Editing an antibody Fv against dihydroneopterin aldolase

The target is dihydroneopterin aldolase: MSLDRIILRGMQFYGFHGVNPEERRLGQPFIVDLEAELDLATAGESDRLQDTVSYTHLYRVVKTVVEGEPRNLLENAASAIARGVFDQHPAVQAVRVRVQKPRPPIRGSVVEAAEVDIYRTRDDWRQFGSTVVTS

The starting Fv, numbered sequentially along each chain, is: VH: QVQLQQSGPRLVRPSQTLSLTCAISGDSISKRRVEWSWIRQSPSRGLEWLGRTFYSWIWINDYAVSVKSRITVNPDTSRNQFTLQLNSVTPEDTALYYCARTYFSEDDSLDEYWGQGTLVTVSS VL: QSALTQPASVSGSPGQSITISCTGTSSLMRSEYYLTWYQQHPDKAPKVLLYYANKRASGVSSRFSGSKSGNTASLTISGLQAEDQADYHCSSAEGSKGLVFGGGTKLTVL

Structure prediction before any mutation:
């Protein structure tokens, strides 16, 4: 059975993620795509907001991470977005997160962008949560 | 060869707005990898960073929390200069004010140059 | 009451080594990329000595070195000379939230 999706594409932010001094000091733009997988059949029948997941609330999860504490790796930022979605939106069963640097600091490169693309299910998230030591 | 020329009044009355200008020669205010800053120094508080402006994909302005409600730093690309406006000044804003240029090179080296400073007195 | 604490004064004799400390909170001291040391002679603007905690600015003598351990950064001046007599300031930041300076340290060369 395939799940329905709520998709936010091309969300643009200014952030300070990266390991290079320029990235940390001056920052750069980031582009984020989010796909939240869930069952939309109930909201499709009821026409009630409480039966779906607000794309405004999903946007806020992404914004909070990307405009928050600077992170070293895009992988970490993407994982934090996925965690925020699962923590705040119980109906979401899986999420795909793409985090892109449209002008990556690769000397001499002609690369249009550097991107991390992750996919996480709620079961994957529970597995990480149960094995994390908080000491 | 980059030079920073500071100008502005040296005496300001309490409750008025302090306005200073830093004119840039030998470089562009829109140069990538450069930030333009205002810093002040007083005997009682030492060095205090006030804020910065810079162009990196977009124009960014950042301000110190202590003055954030009263400060504006504006780039002026047509005159190749940047300004400091500090509203509602008190005698505690009496200080030697500096502008500064910090360049972050592609090999991660840093080059920073400060103006000579402008002593501003706030008194009635 | 700077968030970065430096000793008010330090003294040394020509040829000695001295160390100036700069201590802050864990969040303020987390990133090396903001950690900067300045030298300021009387009636002059500060000038960068070290940036990124331990990188020397162009033209700065190898007698100046820096380190960071935990929440404390250190500036070490070896082979002390008369012209090293100045005020020394550290600075850092919490991410992109603006810069904080230490209270400064007056170095006297006796």
């Amino acid at each position: 059975m395939s799940l329905d999706r709520i998709i936010l594409r091309g969300m643009q932010f200014y952030g300070f993620h990266g390991v290079n001094p320029e990235e940390r000091r001056l920052g750069q733009p980031f582009i984020v795509d989010l796909e939240a997988e869930l069952d939309l059949a109930t909201a499709g029948e009821s026409d009630r907001l409480q039966d779906t997941v607000s794309y405004t609330h999903l946007y806020r999860v992404v914004k909070t991470v990307v405009e928050g504490e600077p992170r070293n790796l895009l992988e970490n930022a993407a994982s934090a977005i996925a965690r925020g979605v699962f923590d705040q939106h119980p109906a979401v069963q899986a999420v795909r997160v793409r985090v892109q640097k449209p002008r990556p600091p690769i000397r001499g490169s002609v690369v249009e962008a550097a991107e991390v693309d992750i996919y996480r299910t709620r079961d994957d998230w529970r597995q990480f949560g149960s094995t994390v030591v908080t000491s | 060869q980059v030079q920073l020329q500071q100008s502005g009044p040296r005496l300001v009355r309490p409750s008025q707005t302090l306005s200073l200008t830093c004119a840039i020669s030998g470089d562009s205010i829109s140069k990538r990898r450069v930030e333009w800053s205002w810093i002040r120094q007083s005997p009682s508080r030492g060095l205090e960073w006030l804020g910065r402006t810079f162009y990196s994909w977009i124009w960014i302005n950042d301000y110190a929390v202590s003055v954030k409600s009263r400060i504006t730093v504006n780039p002026d690309t047509s005159r190749n200069q940047f300004t400091l406006q500090l509203n509602s000044v008190t005698p505690e804003d009496t200080a030697l004010y500096y502008c500064a240029r910090t360049y972050f090179s592609e090999d991660d080296s840093l080059d920073e140059y400060w103006g000579q400073g402008t002593l501003v007195t706030v008194s009635s | 009451q700077s968030a970065l604490t430096q000793p008010a004064s330090v003294s040394g004799s020509p040829g000695q080594s001295i160390t100036i400390s700069c201590t802050g909170t864990s969040s303020l001291m987390r990133s090396e990329y903001y950690l900067t040391w300045y030298q300021q002679h009387p009636d002059k603007a500060p000038k960068v000595l070290l940036y990124y905690a331990n990188k020397r600015a162009s033209g700065v003598s190898s007698r100046f070195s820096g380190s960071k351990s935990g929440n404390t950064a250190s500036l070490t001046i070896s082979g002390l000379q008369a012209e090293d007599q100045a005020d020394y300031h550290c600075s850092s930041a919490e991410g992109s939230k603006g810069l904080v300076f230490g209270g400064g340290t007056k170095l006297t060369v006796l």

All structures and changes in binding described here are computed, and none is confirmed by measurement.

Step 1. VH R52 hydrogen-bonds to the backbone of target R25, and VL S96 rests against target F16. What follows from VH R52->I with VL S96->F?

Prediction: The variant is much less likely to bind, by the model. No reliable pose emerges, so the lost polar side chain and the added bulk are only possible causes.

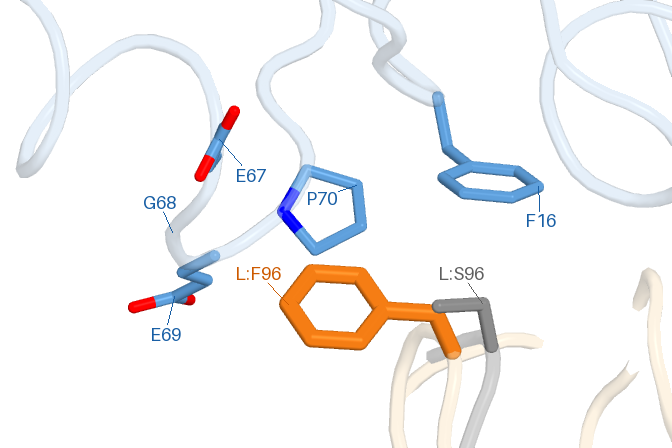
VL S96->F is overlaid on the parent pose near target F16 and E67 to P70, with the old side chain gray, the new orange and the target blue. These views use one predicted model apiece and draw its polar contacts as dashes; the discussion ignores those that don't recur across predictions.

Step 2. VH R33 forms a salt bridge with target E22, and VH E106 makes a backbone hydrogen bond to target R107. How do VH R33->T and VH E106->D fare?

Prediction: The model rates binding less likely and cannot place the variant with confidence. Threonine cannot form the salt bridge, which may contribute.

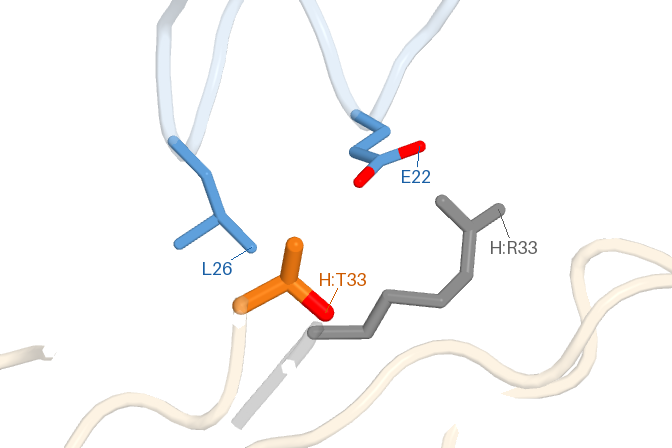
VH R33->T is overlaid on the parent pose beside target E22 and L26.

Step 3. VH R52 bonds to target R25, VH F104 lies against target R25 and L26, and VL R30 pairs with target E69. What about VH R52->V, VH F104->Q and VL R30->H?

Prediction: Modelled binding becomes far less likely, with no dependable structure. This loss shares the removal of VH R52 with step 1, but neither step isolates it.

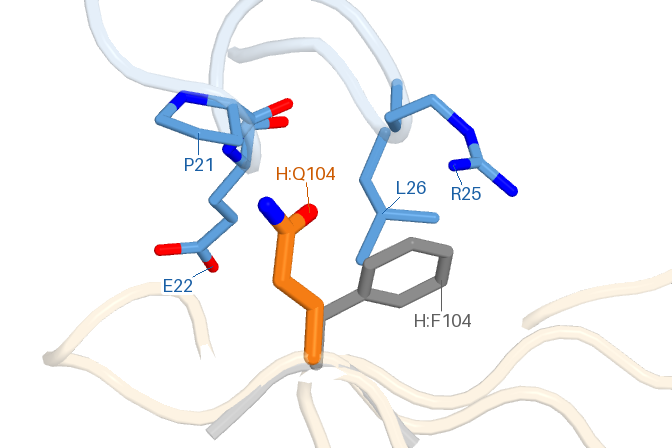
VH F104->Q is overlaid on the parent pose among target P21, E22, R25 and L26.

Step 4. VH S56 hydrogen-bonds to target Y14, while VH F104 covers target R25 and L26. What do VH S56->F and VH F104->Y do?

Prediction: This pair is less likely to bind, by the model. Its pose is uncertain, leaving open whether the new ring or the new hydroxyl fits poorly.

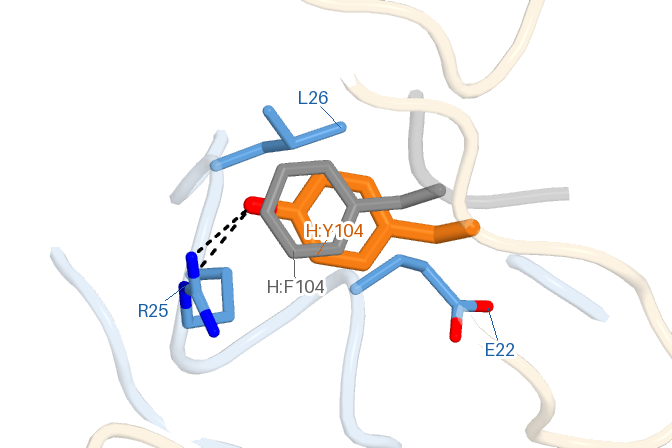
VH F104->Y appears with target E22, R25 and L26.

Step 5. VH D108 sits against target P21, and VL Y34 grazes target R24 and R25. How does the Fv respond to VH D108->E and VL Y34->R?

Prediction: Binding is computed to be less likely. There is no trustworthy pose, but an arginine beside two target arginines could be repelled.

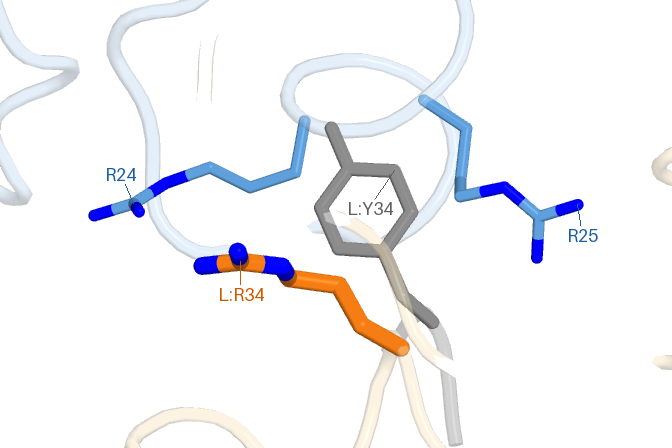
VL Y34->R is overlaid on the parent pose beside target R24 and R25.

Step 6. VH F104 meets target R25 and L26, and VH D108 meets target P21. What comes of VH F104->E with VH D108->V?

Prediction: The model finds this variant less likely to bind and leaves its placement unresolved. Glutamate may be a poor neighbour for nonpolar target L26. The starting design remains the parent sequence.

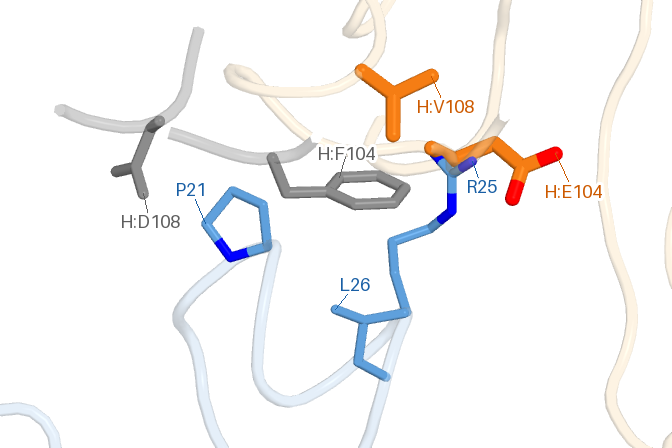
VH F104->E and VH D108->V are overlaid on the parent pose near target P21, R25 and L26.

Step 7. VL S31 has no stable target contact, and VL Y34 only brushes target R24 and R25. What happens with VL S31->N and VL Y34->D?

Prediction: The Fv is more likely to bind, by the model, and both edits enter the parent sequence. VL N31 lies against target R24 and hydrogen-bonds to target N72, while VL D34 forms a salt bridge with target R24. VH E35 loses its bridge to target R25. An acid plausibly suits this positive patch, consistent with step 5.

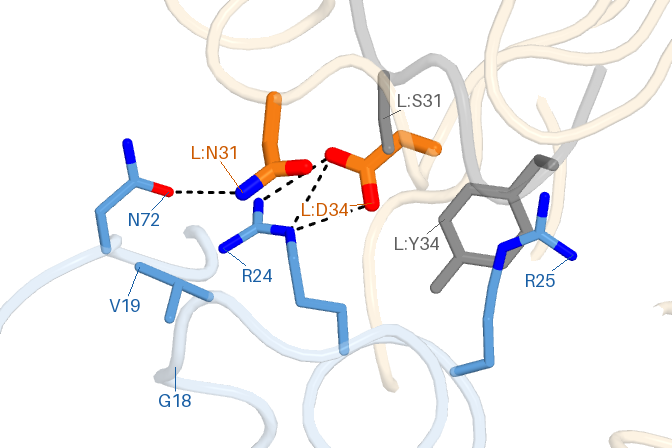
VL Y34->D and VL S31->N appear with target G18, V19, R24, R25 and N72.

Step 8. VH S56 bonds to target Y14, and VL E94 just reaches target P70. Where do VH S56->V and VL E94->D lead?

Prediction: Modelled binding is about as likely as before, so the parent sequence stays. Valine gives up the hydrogen bond, while VL D94 settles against target P70 and VH E35 regains its bridge to target R25. These changes may cancel.

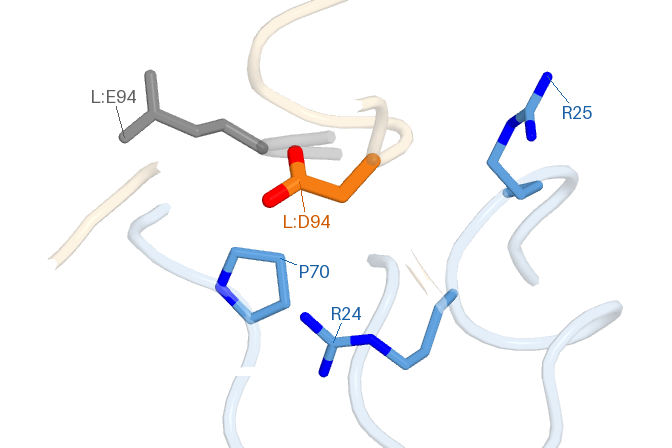
VL E94->D appears with target R24, R25 and P70.

Step 9. VH D108 contacts target P21, while VL L35 and VL E94 lightly touch target R25 and P70, respectively. What results from VH D108->N, VL L35->Y and VL E94->L?

Prediction: Together they make binding more likely in the model, and all are carried forward. VH N108 and VL L94 keep the old contacts, and VL Y35 has no lasting one. VL R30 gains a backbone hydrogen bond to target N72, while VL T36 loses its bond to target R25. These contacts do not clearly explain the gain.

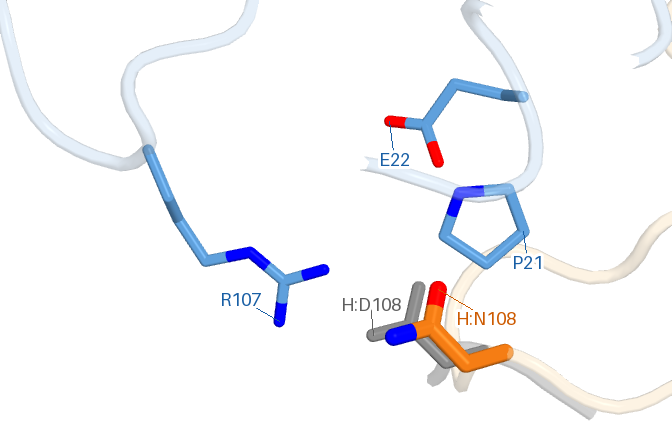
VH D108->N appears with target P21, E22 and R107.

Step 10. VH I58 now makes no consistent target contact, and VL A93 rests on target R25. How do VH I58->G and VL A93->S turn out?

Prediction: By the model, the variant is less likely to bind. VL S93 still meets target R25, but hydrogen bonds from VH S56 to target Y14 and VL Y33 to target R25 disappear. Glycine may loosen its loop, though serine could also contribute.

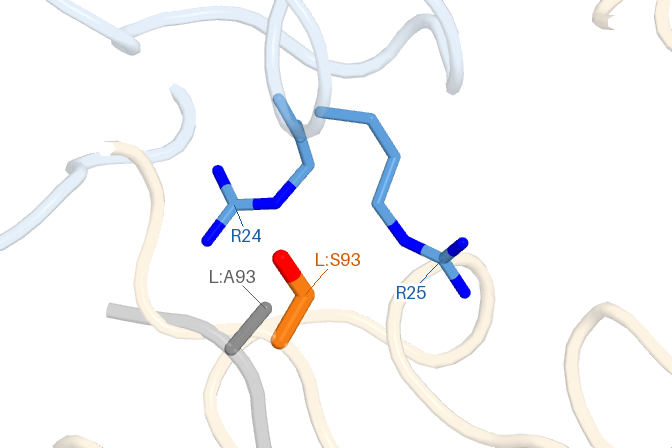
VL A93->S appears with target R24 and R25.

Step 11. VL R30 pairs with target E69 and contacts target R71 and N72, VL N31 engages target R24 and N72, and VL S96 meets target F16. What about VL R30->Q, VL N31->P and VL S96->D?

Prediction: Binding comes out less likely in the model. VL Q30 loses steady contact, VL P31 only skims target R24, and VL D96 stays on target F16. The bridge from VL D34 to target R24 also breaks, perhaps because proline reshapes the loop.

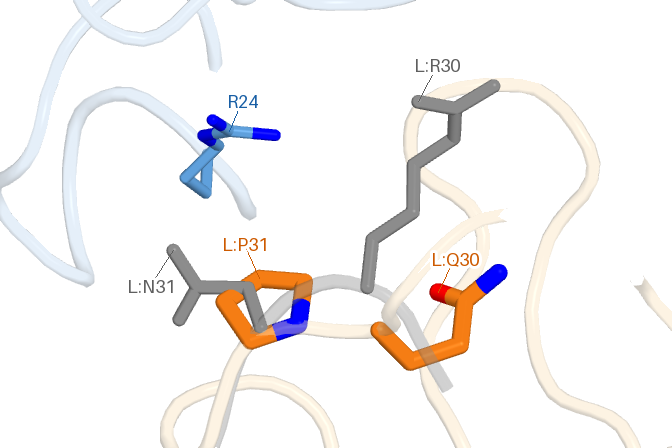
VL R30->Q and VL N31->P appear near target R24, with the old binder overlaid on the new pose.

Step 12. VH N108 touches target P21, and VL N31 contacts target R24 and N72. What do the reversions VH N108->D and VL N31->S change?

Prediction: The model finds binding about equally likely, and the parent sequence is kept. Contacts with target P21 and R24 persist, while the bond from VL position 31 to target N72 goes. Unless the reversions offset each other, the earlier gains probably owe more to VL D34 and the VL edits of step 9.

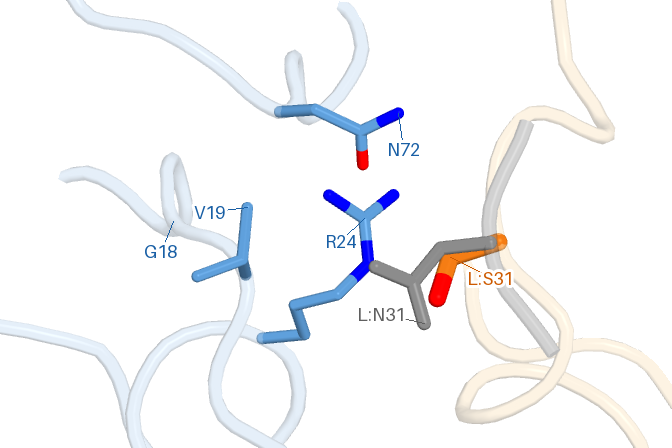
VL N31->S appears with target G18, V19, R24 and N72.

Step 13. VH S56 bonds to target Y14, VH N108 meets target P21, and VL D34 pairs with target R24. What follows from VH S56->T, VH N108->D and VL D34->G?

Prediction: This Fv is less likely to bind, by the model. VH T56 grazes target Y14, VH D108 stays on target P21, and VL G34 forfeits the salt bridge. That loss is the likeliest cause, since steps 8 and 12 tolerate edits at the other positions.

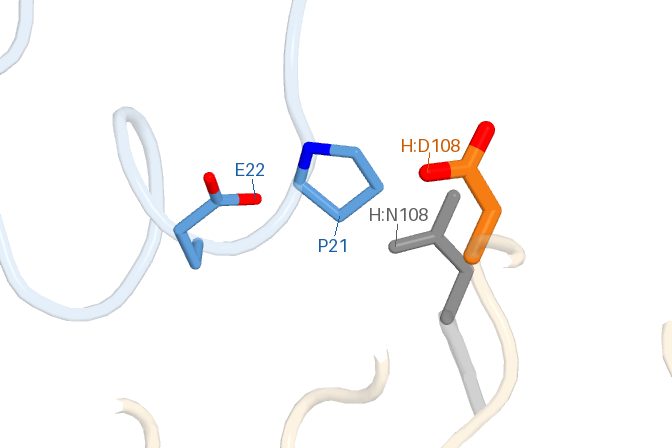
VH N108->D appears with target P21 and E22.

Step 14. VH F54 leans on target L26, and VH L110 scarcely reaches target R25. How do VH F54->W and VH L110->V fare?

Prediction: The model makes this variant more likely to bind, and both edits are kept. VH W54 spreads across target Y14, F16 and L26, while VH V110 makes no stable contact. VL S26 and VL L28 pick up target E69 as VL R30 loses its bridge there, and VH R52 loses its bond to target R25. The larger ring plausibly covers the nonpolar patch better, although neither edit is tested alone.

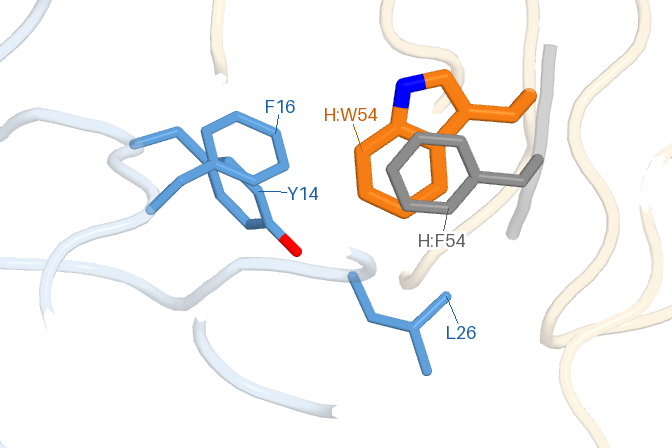
VH F54->W appears with target Y14, F16 and L26.

The best design combines steps 7, 9 and 14. By the model, it is far more likely to bind than the start, with moderate confidence in its interface. Its sequence is: VH: QVQLQQSGPRLVRPSQTLSLTCAISGDSISKRRVEWSWIRQSPSRGLEWLGRTWYSWIWINDYAVSVKSRITVNPDTSRNQFTLQLNSVTPEDTALYYCARTYFSEDNSVDEYWGQGTLVTVSS VL: QSALTQPASVSGSPGQSITISCTGTSSLMRNEYDYTWYQQHPDKAPKVLLYYANKRASGVSSRFSGSKSGNTASLTISGLQAEDQADYHCSSALGSKGLVFGGGTKLTVL

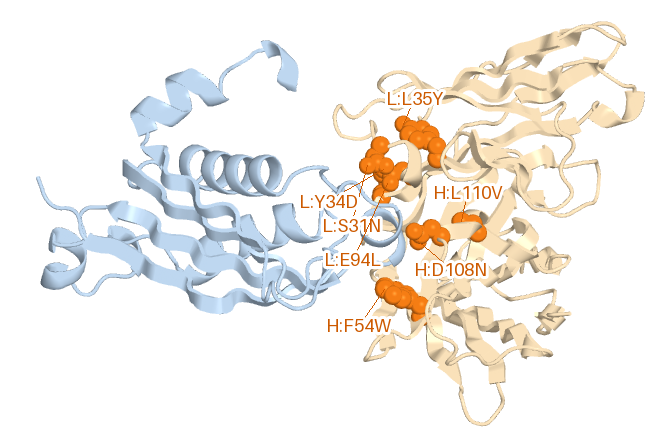
The final complex shows the target in pale blue and the binder in pale orange, with side chains that differ from the start as orange spheres.

The predictions favor broad nonpolar coverage of target Y14, F16 and L26, supplied by aromatic VH W54 and VH F104 with aliphatic VH I60. They also favor complementary charges: an acid at VL 34 for target R24 and, less certainly, arginine at VH 33 for target E22. VL Y33 and VL Y52 add aromatic contact around target P21, though neither is varied. VL 31 appears to accept serine or asparagine, and VH 108 aspartate or asparagine.

The predictions disfavor variants that replace VH R52 or VH F104, put arginine or glycine at VL 34, or introduce proline at VL 31 or glycine at VH 58. Each caution comes from combined edits, so the role of any single residue remains an inference.